Side-chain preferences of an antibody Fv against a bacterial Rieske protein

A single phenylalanine supplies the only aromatic ring in the site examined here, a surface of strands and loops that also carries cysteines, aliphatic side chains and several acidic groups. The target is a bacterial Rieske domain-containing protein, possibly one domain of it, and the binder is an antibody Fv. All structures are modelled, and all effects on binding are predicted from them rather than measured.

Target sequence: MHATALCPLNDLCNGTIGSAFLENGRRIAIYHVDGNVYATDDRCTHGDASLADEGSLEGHTVECGLHLGAFDVRTGAATSAPCVHAIKTYPVEVRDGQVWLSAEAAACDAT

Starting design: VH: QVQLVQSGAEVKKPGASVKVSCKASGYTSTQHNMNWMRQAPGQGLEWMGWIEPGNGKTTYADKFQGRVTFTLDTSISTAYMELSRLRSDDTAVYYCARSVGLNSLLRYWGQGTLVTVSS VL: DVVMTQSPLSLPVTLGQPASISCRSSQSLLRGNGFRKVHWYLQKPGQSPQLLIYLASKLFSGVPDRFSGSGSGTDFTLKISRVEAEDVGVYYCMQSLNFRATFGQGTKLEIK

A model of the two together, with the target as the first chain:
Amino acid sequence: MHATALCPLNDLCNGTIGSAFLENGRRIAIYHVDGNVYATDDRCTHGDASLADEGSLEGHTVECGLHLGAFDVRTGAATSAPCVHAIKTYPVEVRDGQVWLSAEAAACDAT
Amino acid sequence: QVQLVQSGAEVKKPGASVKVSCKASGYTSTQHNMNWMRQAPGQGLEWMGWIEPGNGKTTYADKFQGRVTFTLDTSISTAYMELSRLRSDDTAVYYCARSVGLNSLLRYWGQGTLVTVSS
Amino acid sequence: DVVMTQSPLSLPVTLGQPASISCRSSQSLLRGNGFRKVHWYLQKPGQSPQLLIYLASKLFSGVPDRFSGSGSGTDFTLKISRVEAEDVGVYYCMQSLNFRATFGQGTKLEIK
């Protein structure tokens, strides 16, 4: 199994949201929180908005810019939205100044 | 390290067009936007718009809509800004800058390109 | 478009004294926590602008800690606790809500 490099950490300032495309074409949002990185699906479960393009990050909470739904980026749990389902997370880590998608997530659908 | 290197100074007559290049080196991310700004002599910074490197989608500030075109040549990591129907008040230093993240942080700036429009 | 209004536009300061620069937006920048999408840049004489403070209050890497930022809603402030000679230049605030950036007019800081 092979980990996948997504971007340099230095391209993603602390407290900001970036994006990347997985090999299957799915867009994910990447969050930098105090030296740690997290990732979710890019599309908010409420109203189909982009979290990377339109979201605002404070601590570990991302808020959708369109409908103000919010998620914990560590777990994907909806935290303060009126009607928002949890959002899928992706295991990522920082290694040698790079943000990596974990080898298990990268390999999970080999069938 | 990241560098943005712009093309050299230009002198143009009113009514002409100018095309400024901005070549990126030192990183390979294709998911961050290239922004263009200008600064007239003795004046402040003015955002002109941006281009997304992956899909070529452009957003232009209202003031420049219809006169400015942003393009990319990803094979040589170079962005271009073309401004048409030049007027004397287009005399300025033009900057490219690469945003970090989609929140439009302008971390990496080119050195600037002076465009002088005079008759 | 959102208009960013800086004051003062000219700021002569004695070395070692504090300095403060204000920036006000023409619209509330409240959109969840998006009201913090205000950034500060310094353009030293003859140089390209450089990032100092992002998201209203976060200090960019390598920037001296005598710089700080604060603010909310429509009112934002950059402070320098003790001005040094290397701080000379023009300071710009910028808002980036909805990816349509606008700059303030700039504040020229100089040593008197």

Binder residues are marked HC (heavy chain) or LC (light chain) and numbered sequentially along each chain, not by an antibody scheme; unmarked residues belong to the target. At the outset, HC Gln31 rests against Ala20 and Phe21, while the third HC loop reaches Asp11, Cys13, Ala52 and Asp53. LC Tyr54 and LC Phe60 meet Cys13, and the first LC loop hydrogen-bonds to Glu63 and Gly65. Each trial modifies the best design so far, called the working design, and is compared with it.

Trial 1. Changing HC serine 29 to histidine, valine 100 to histidine, glycine 101 to methionine and leucine 105 to threonine leaves computed binding about level. HC His100 hydrogen-bonds to Asp11 and HC Met101 lies against Leu6 and Cys7, but HC Thr105 gives up the leucine's contact with Cys13. Gains and losses may cancel, although the Fv also sits differently. The starting design is retained.

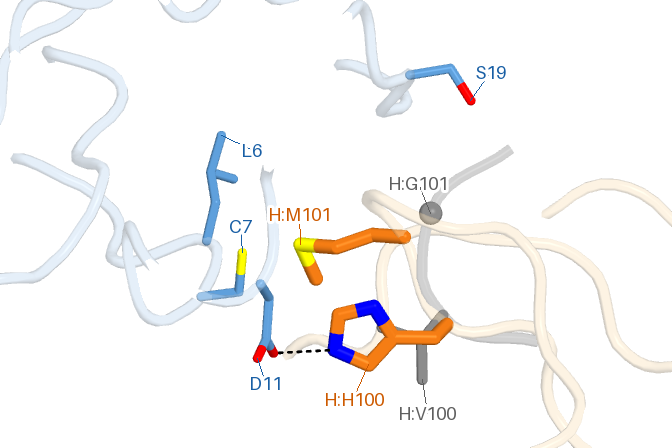
HC valine 100 to histidine and glycine 101 to methionine, with old side chains in gray overlaid on the new pose, new ones in orange, and target Leu6, Cys7, Asp11 and Ser19 in blue. Only one of the repeated predictions is pictured each time, with dashes for its possible hydrogen bonds; the text counts only contacts that most of the models share.

Trial 2. The pairing of HC arginine 107 to leucine with LC glycine 34 to asparagine is expected to help. The arginine only grazes Asn10 and Asp11, whereas the leucine settles against Asp11, suggesting that fit matters more here than opposite charge. LC Asn34 makes no stable contact, though neither edit is tested alone. Both enter the working design.

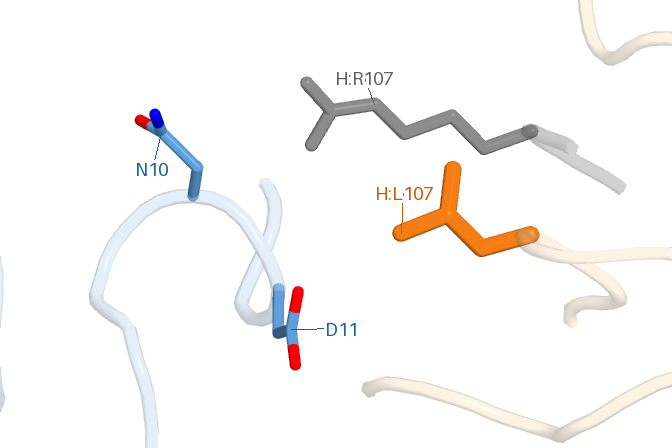
HC arginine 107 to leucine, beside Asn10 and Asp11.

Trial 3. With HC threonine 30 to leucine, glutamine 31 to asparagine and glycine 101 to leucine, plus LC phenylalanine 99 to glycine, computed binding goes down. Beforehand, HC Gln31 touches Ala20 and LC Phe99 covers Asp53 and Glu54. The variant cannot be placed reliably on the target, so contacts do not explain the decline. It is set aside.

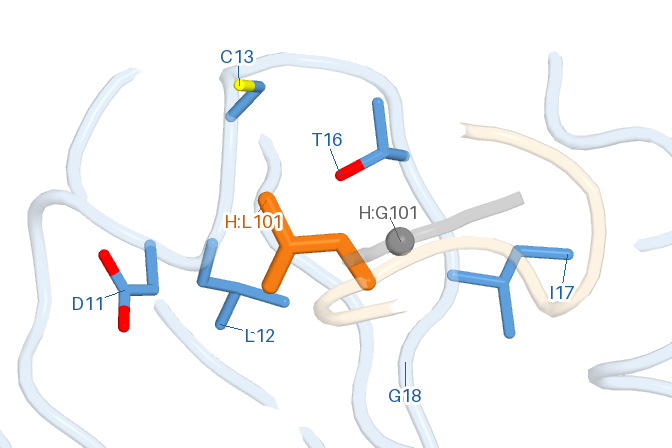
HC glycine 101 to leucine, near Asp11, Leu12, Ile17 and Gly18.

Trial 4. Editing HC arginine 98 to asparagine and leucine 102 to tyrosine makes no appreciable difference in silico. The arginine's salt bridge to Asp11 disappears, while HC Tyr102 keeps a main-chain hydrogen bond with Ile17 and adds a bond to the Leu57 backbone. One polar interaction may compensate for the other. Neither edit is kept.

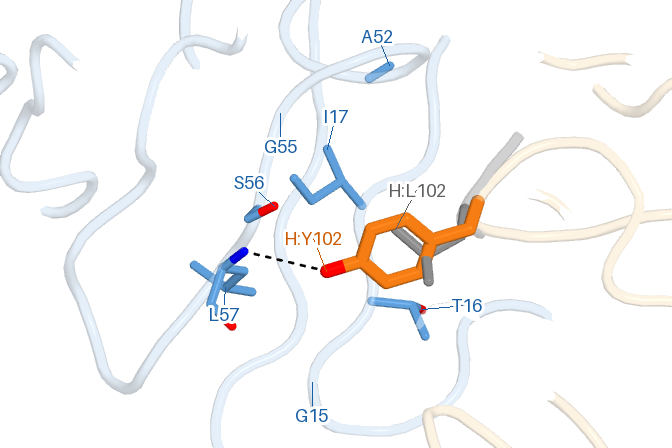
HC leucine 102 to tyrosine, with Ile17, Ala52 and Leu57.

Trial 5. A variant combining HC glycine 101 to proline with LC asparagine 33 to arginine and asparagine 34 to glycine underperforms in silico. The proline contacts Asp11, Leu12 and Gly18 and forms a backbone bond with Ser19, and LC Arg33 replaces hydrogen bonds to Glu63 with a salt bridge. However, the Fv shifts, and LC hydrogen bonds to Gly65 and Asn14 break, perhaps outweighing those gains. The working design stands.

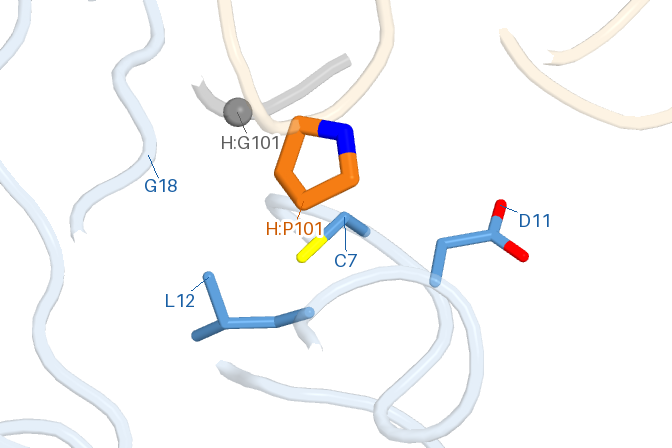
HC glycine 101 to proline, overlaid near Cys7, Asp11, Leu12 and Gly18.

Trial 6. Four HC edits, glutamine 31 to asparagine, glutamate 52 to arginine, glycine 54 to tyrosine and glycine 101 to leucine, send computed binding sharply up. In a shifted pose, HC Leu101 nestles among Leu6, Cys7, Leu12 and Gly18 and pairs its backbone with Ser19, where glycine made only glancing contacts. HC Arg52 and HC Tyr54 press against Phe21, and HC Asn31 hydrogen-bonds to its backbone. Burying these two nonpolar patches plausibly explains the gain. Context evidently matters, since two of these edits also appear in trial 3. All four are carried forward.

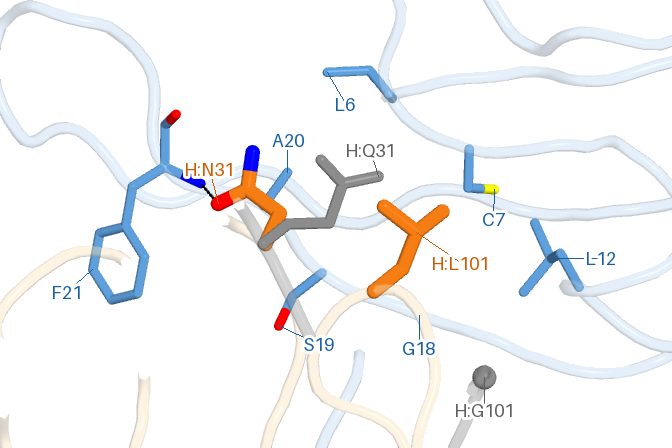
HC glycine 101 to leucine and glutamine 31 to asparagine, overlaid near Cys7, Leu12, Ser19 and Phe21.

Trial 7. Taking HC leucine 102 to phenylalanine, LC arginine 31 to leucine and LC phenylalanine 99 to glycine yields a design that outperforms in silico. HC Phe102 meets Ser19 and Phe21 as the leucine did, and its ring may suit the aromatic neighbour better. LC Leu31 trades a salt bridge with Glu54 for simple packing, and LC Gly99 relinquishes Asp53, so those interactions appear dispensable. The three edits are adopted.

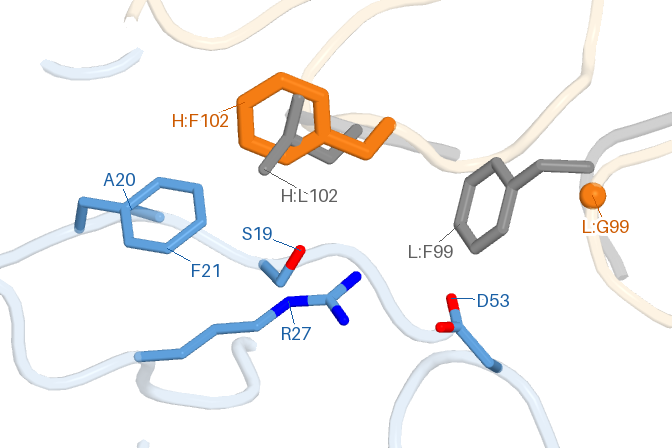
HC leucine 102 to phenylalanine and LC phenylalanine 99 to glycine, with Ser19, Phe21 and Asp53.

Trial 8. Together, HC tyrosine 108 to lysine and LC lysine 58 to glutamate are expected to hurt. The tyrosine both leans on Asp11 and hydrogen-bonds to it, whereas its replacement finds no lasting partner despite its positive charge. LC Glu58 loses only faint contacts with Asn14 and Gly15. HC Leu101 also slips off Cys7 and Leu12, which may add to the cost. Both edits are dropped.

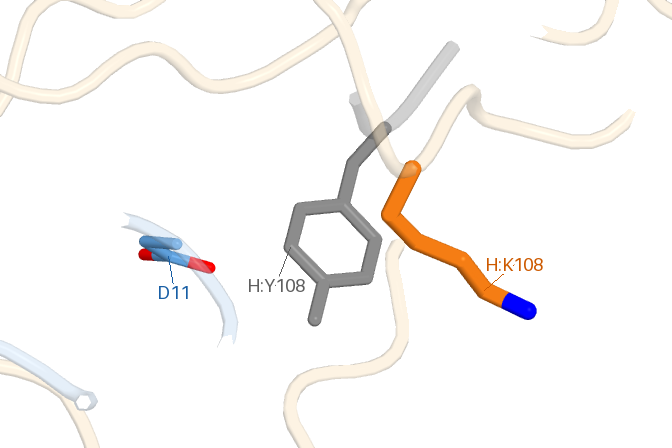
HC tyrosine 108 to lysine, beside Asp11.

Trial 9. After HC arginine 52 to tyrosine, HC leucine 101 to threonine and LC arginine 36 to histidine, computed binding falls. The smaller, polar threonine loses the leucine's hold on Cys7, Leu12, Gly18 and Ile30, a likely source of the decline. HC Tyr52 reaches Phe21, but HC Phe102 leaves it as the pose moves, and LC His36 forfeits the salt bridge to Glu58. None is retained.

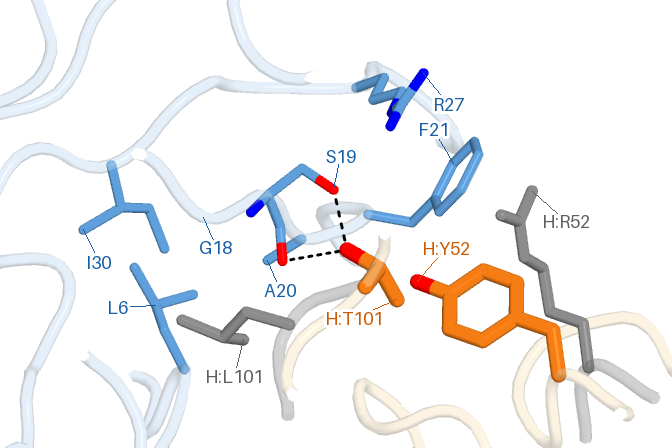
HC leucine 101 to threonine and arginine 52 to tyrosine, with Ser19, Phe21, Arg27 and Ile30.

Trial 10. The set of HC serine 29 to tyrosine with LC asparagine 34 to serine, arginine 36 to lysine and asparagine 98 to methionine is predicted to be roughly neutral. Where serine just brushes Leu6, the tyrosine lies along Ala5 to Pro8 and hydrogen-bonds to Gln98 of the target. LC Ser34 gains a bond to Ser56, while LC Met98 stays uninvolved. Loss of the Glu58 salt bridge may offset the additions, and the working design is unchanged.

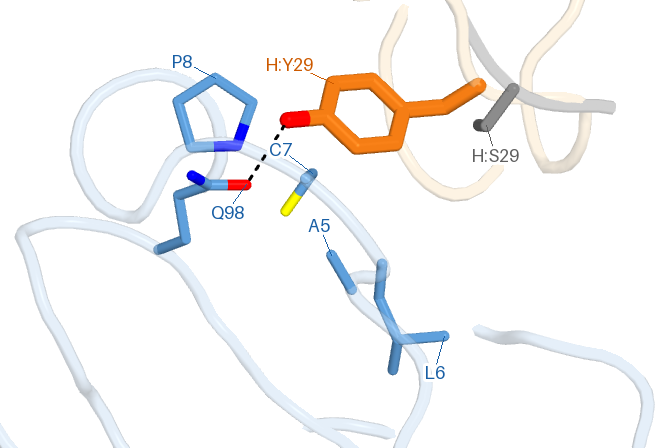
HC serine 29 to tyrosine, with Ala5 to Pro8 and Gln98.

Trial 11. Converting LC arginine's neighbourhood in one step, by leucine 31 to arginine, glycine 32 to methionine, lysine 37 to asparagine and phenylalanine 60 to valine, all on the LC, is expected to hurt severely. No dependable bound arrangement emerges, leaving the cause uncertain. Removing the LC Phe60 ring from Cys13 could contribute, as could adding bulk at a glycine close to Gly65. The variant is discarded.

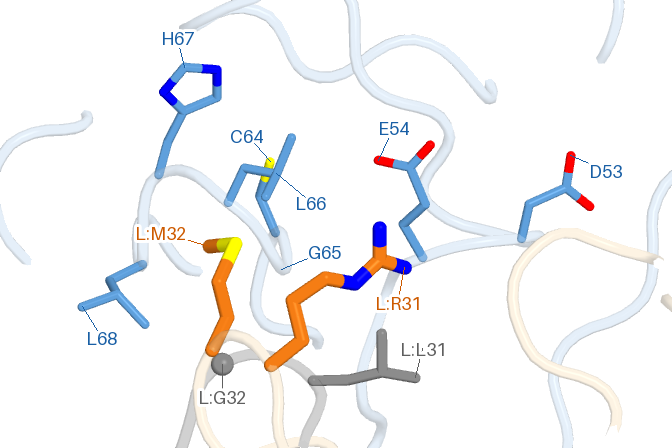
LC leucine 31 to arginine and glycine 32 to methionine, overlaid near Glu54 and Gly65.

Trial 12. Under HC arginine 52 to leucine and LC asparagine 34 to glycine, computed binding holds steady. The leucine touches Phe21 and removes a positive charge near Arg27, while the glycine gives up a marginal contact with Ser56. The apparent repulsion between the arginines therefore seems to cost little. Neither edit is taken up.

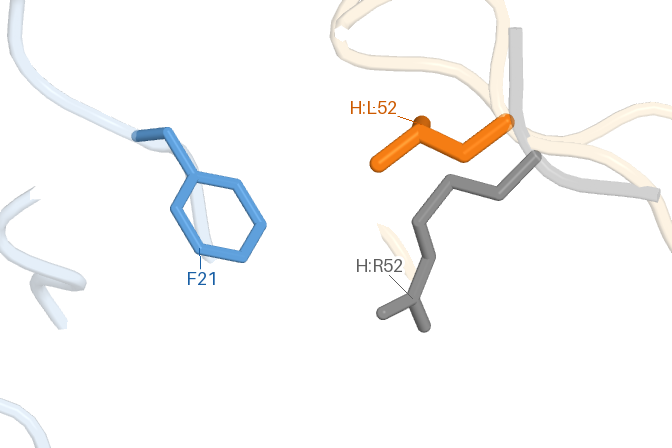
HC arginine 52 to leucine, beside Phe21.

Trial 13. The design bearing HC leucine 101 to proline and LC leucine 31 to arginine underperforms by a wide margin in silico. Proline touches only Asp11, abandoning the leucine's nonpolar cluster and its backbone bond with Ser19. The Fv moves, and HC Phe102 separates from Ser19 and Phe21. A hydrogen bond from LC Arg31 to Gly65 apparently cannot compensate, and the edits are rejected.

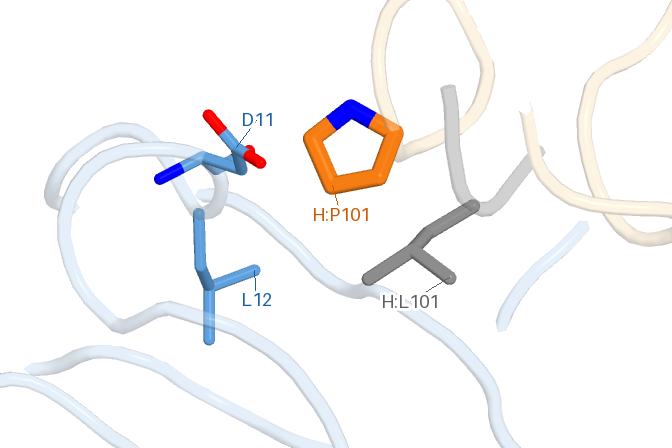
HC leucine 101 to proline, overlaid near Asp11 and Leu12.

Trial 14. Switching HC tyrosine 54 to glutamine and valine 100 to lysine drives computed binding steeply down. In the working design, which is kept, the tyrosine covers Phe21 and the valine sits against Cys7 and Asp11. Flexible polar replacements may pack poorly at these sites, but the variant's placement is too uncertain to tell.

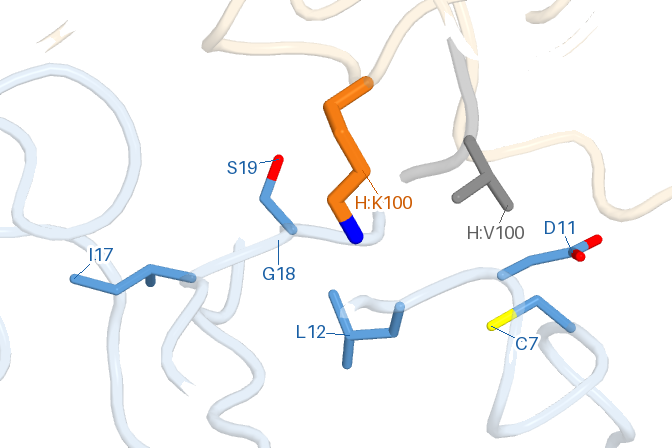
HC valine 100 to lysine, overlaid near Cys7, Asp11 and Leu12.

Trial 15. The edits HC valine 100 to aspartate and LC tyrosine 54 to serine are expected to hurt greatly. Aspartate would put negative charge beside Asp11, and serine is probably too short to replace a ring that spans Cys13, Asn14 and Thr16. Without a trustworthy model of the complex, both explanations remain inferences. The pair is not kept.

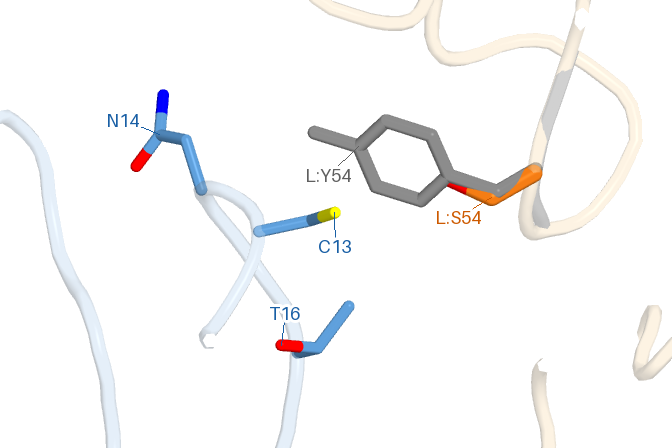
LC tyrosine 54 to serine, overlaid near Cys13, Asn14 and Thr16.

Trial 16. With HC arginine 52 to isoleucine, HC phenylalanine 102 to serine and LC tyrosine 54 to histidine, computed binding drops far below that of the working design. The new contacts cannot be established. Since trial 12 tolerates an aliphatic residue at HC position 52, suspicion falls on removing the ring beside Phe21 or altering the one beside Asn14. These edits are also declined.

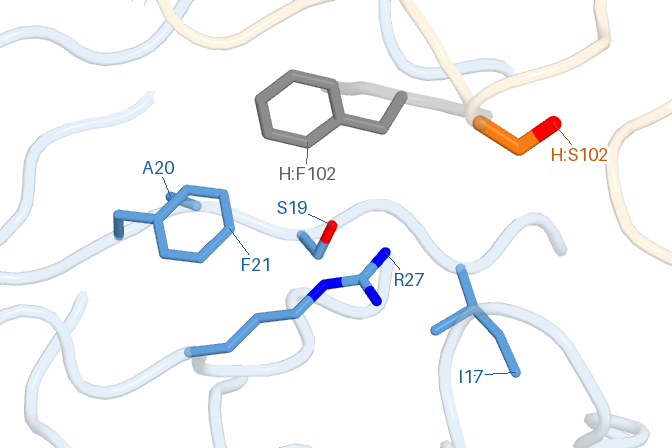
HC phenylalanine 102 to serine, overlaid near Ser19, Phe21 and Arg27.

The best design overall comes from trial 7 and includes the edits of trials 2 and 6. It far outperforms the starting design in silico, and its interface is modelled with confidence.

Final design: VH: QVQLVQSGAEVKKPGASVKVSCKASGYTSTNHNMNWMRQAPGQGLEWMGWIRPYNGKTTYADKFQGRVTFTLDTSISTAYMELSRLRSDDTAVYYCARSVLFNSLLLYWGQGTLVTVSS VL: DVVMTQSPLSLPVTLGQPASISCRSSQSLLLGNNFRKVHWYLQKPGQSPQLLIYLASKLFSGVPDRFSGSGSGTDFTLKISRVEAEDVGVYYCMQSLNGRATFGQGTKLEIK

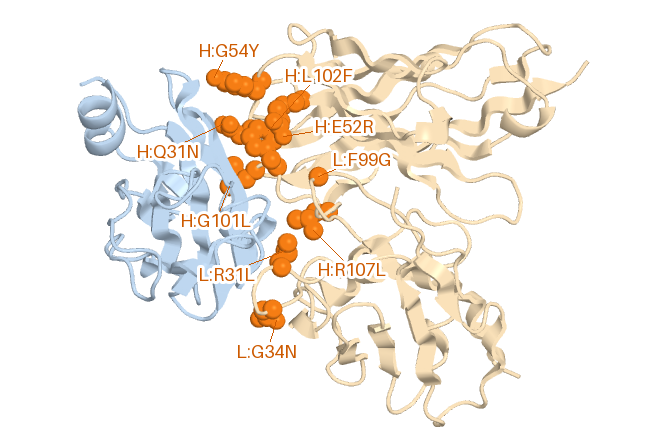
The whole final complex, with the target in pale blue, the binder in pale orange and side chains that differ from the start as orange spheres.

The predictions favor a binder centred on a nonpolar third HC loop. HC position 101 is best served by leucine, which reaches Cys7, Leu12 and Ile30 while its backbone pairs with Ser19. Around Phe21, they favor aromatic rings at HC positions 54 and 102, with HC Asn31 bonding to the target backbone. Asp11 appears to prefer close packing from HC Val100 and HC Leu107 and a hydrogen bond from HC Tyr108. LC Tyr54 and LC Phe60 complete the interface over the Cys13 loop.

The changes to avoid are proline or threonine at HC position 101, charge at HC position 100, and replacement of those aromatic rings with smaller or more polar groups. Adding positive residues merely because the target is acidic finds little support. Because every trial combines edits, these preferences are inferred from patterns across variants, and none is established for a single residue.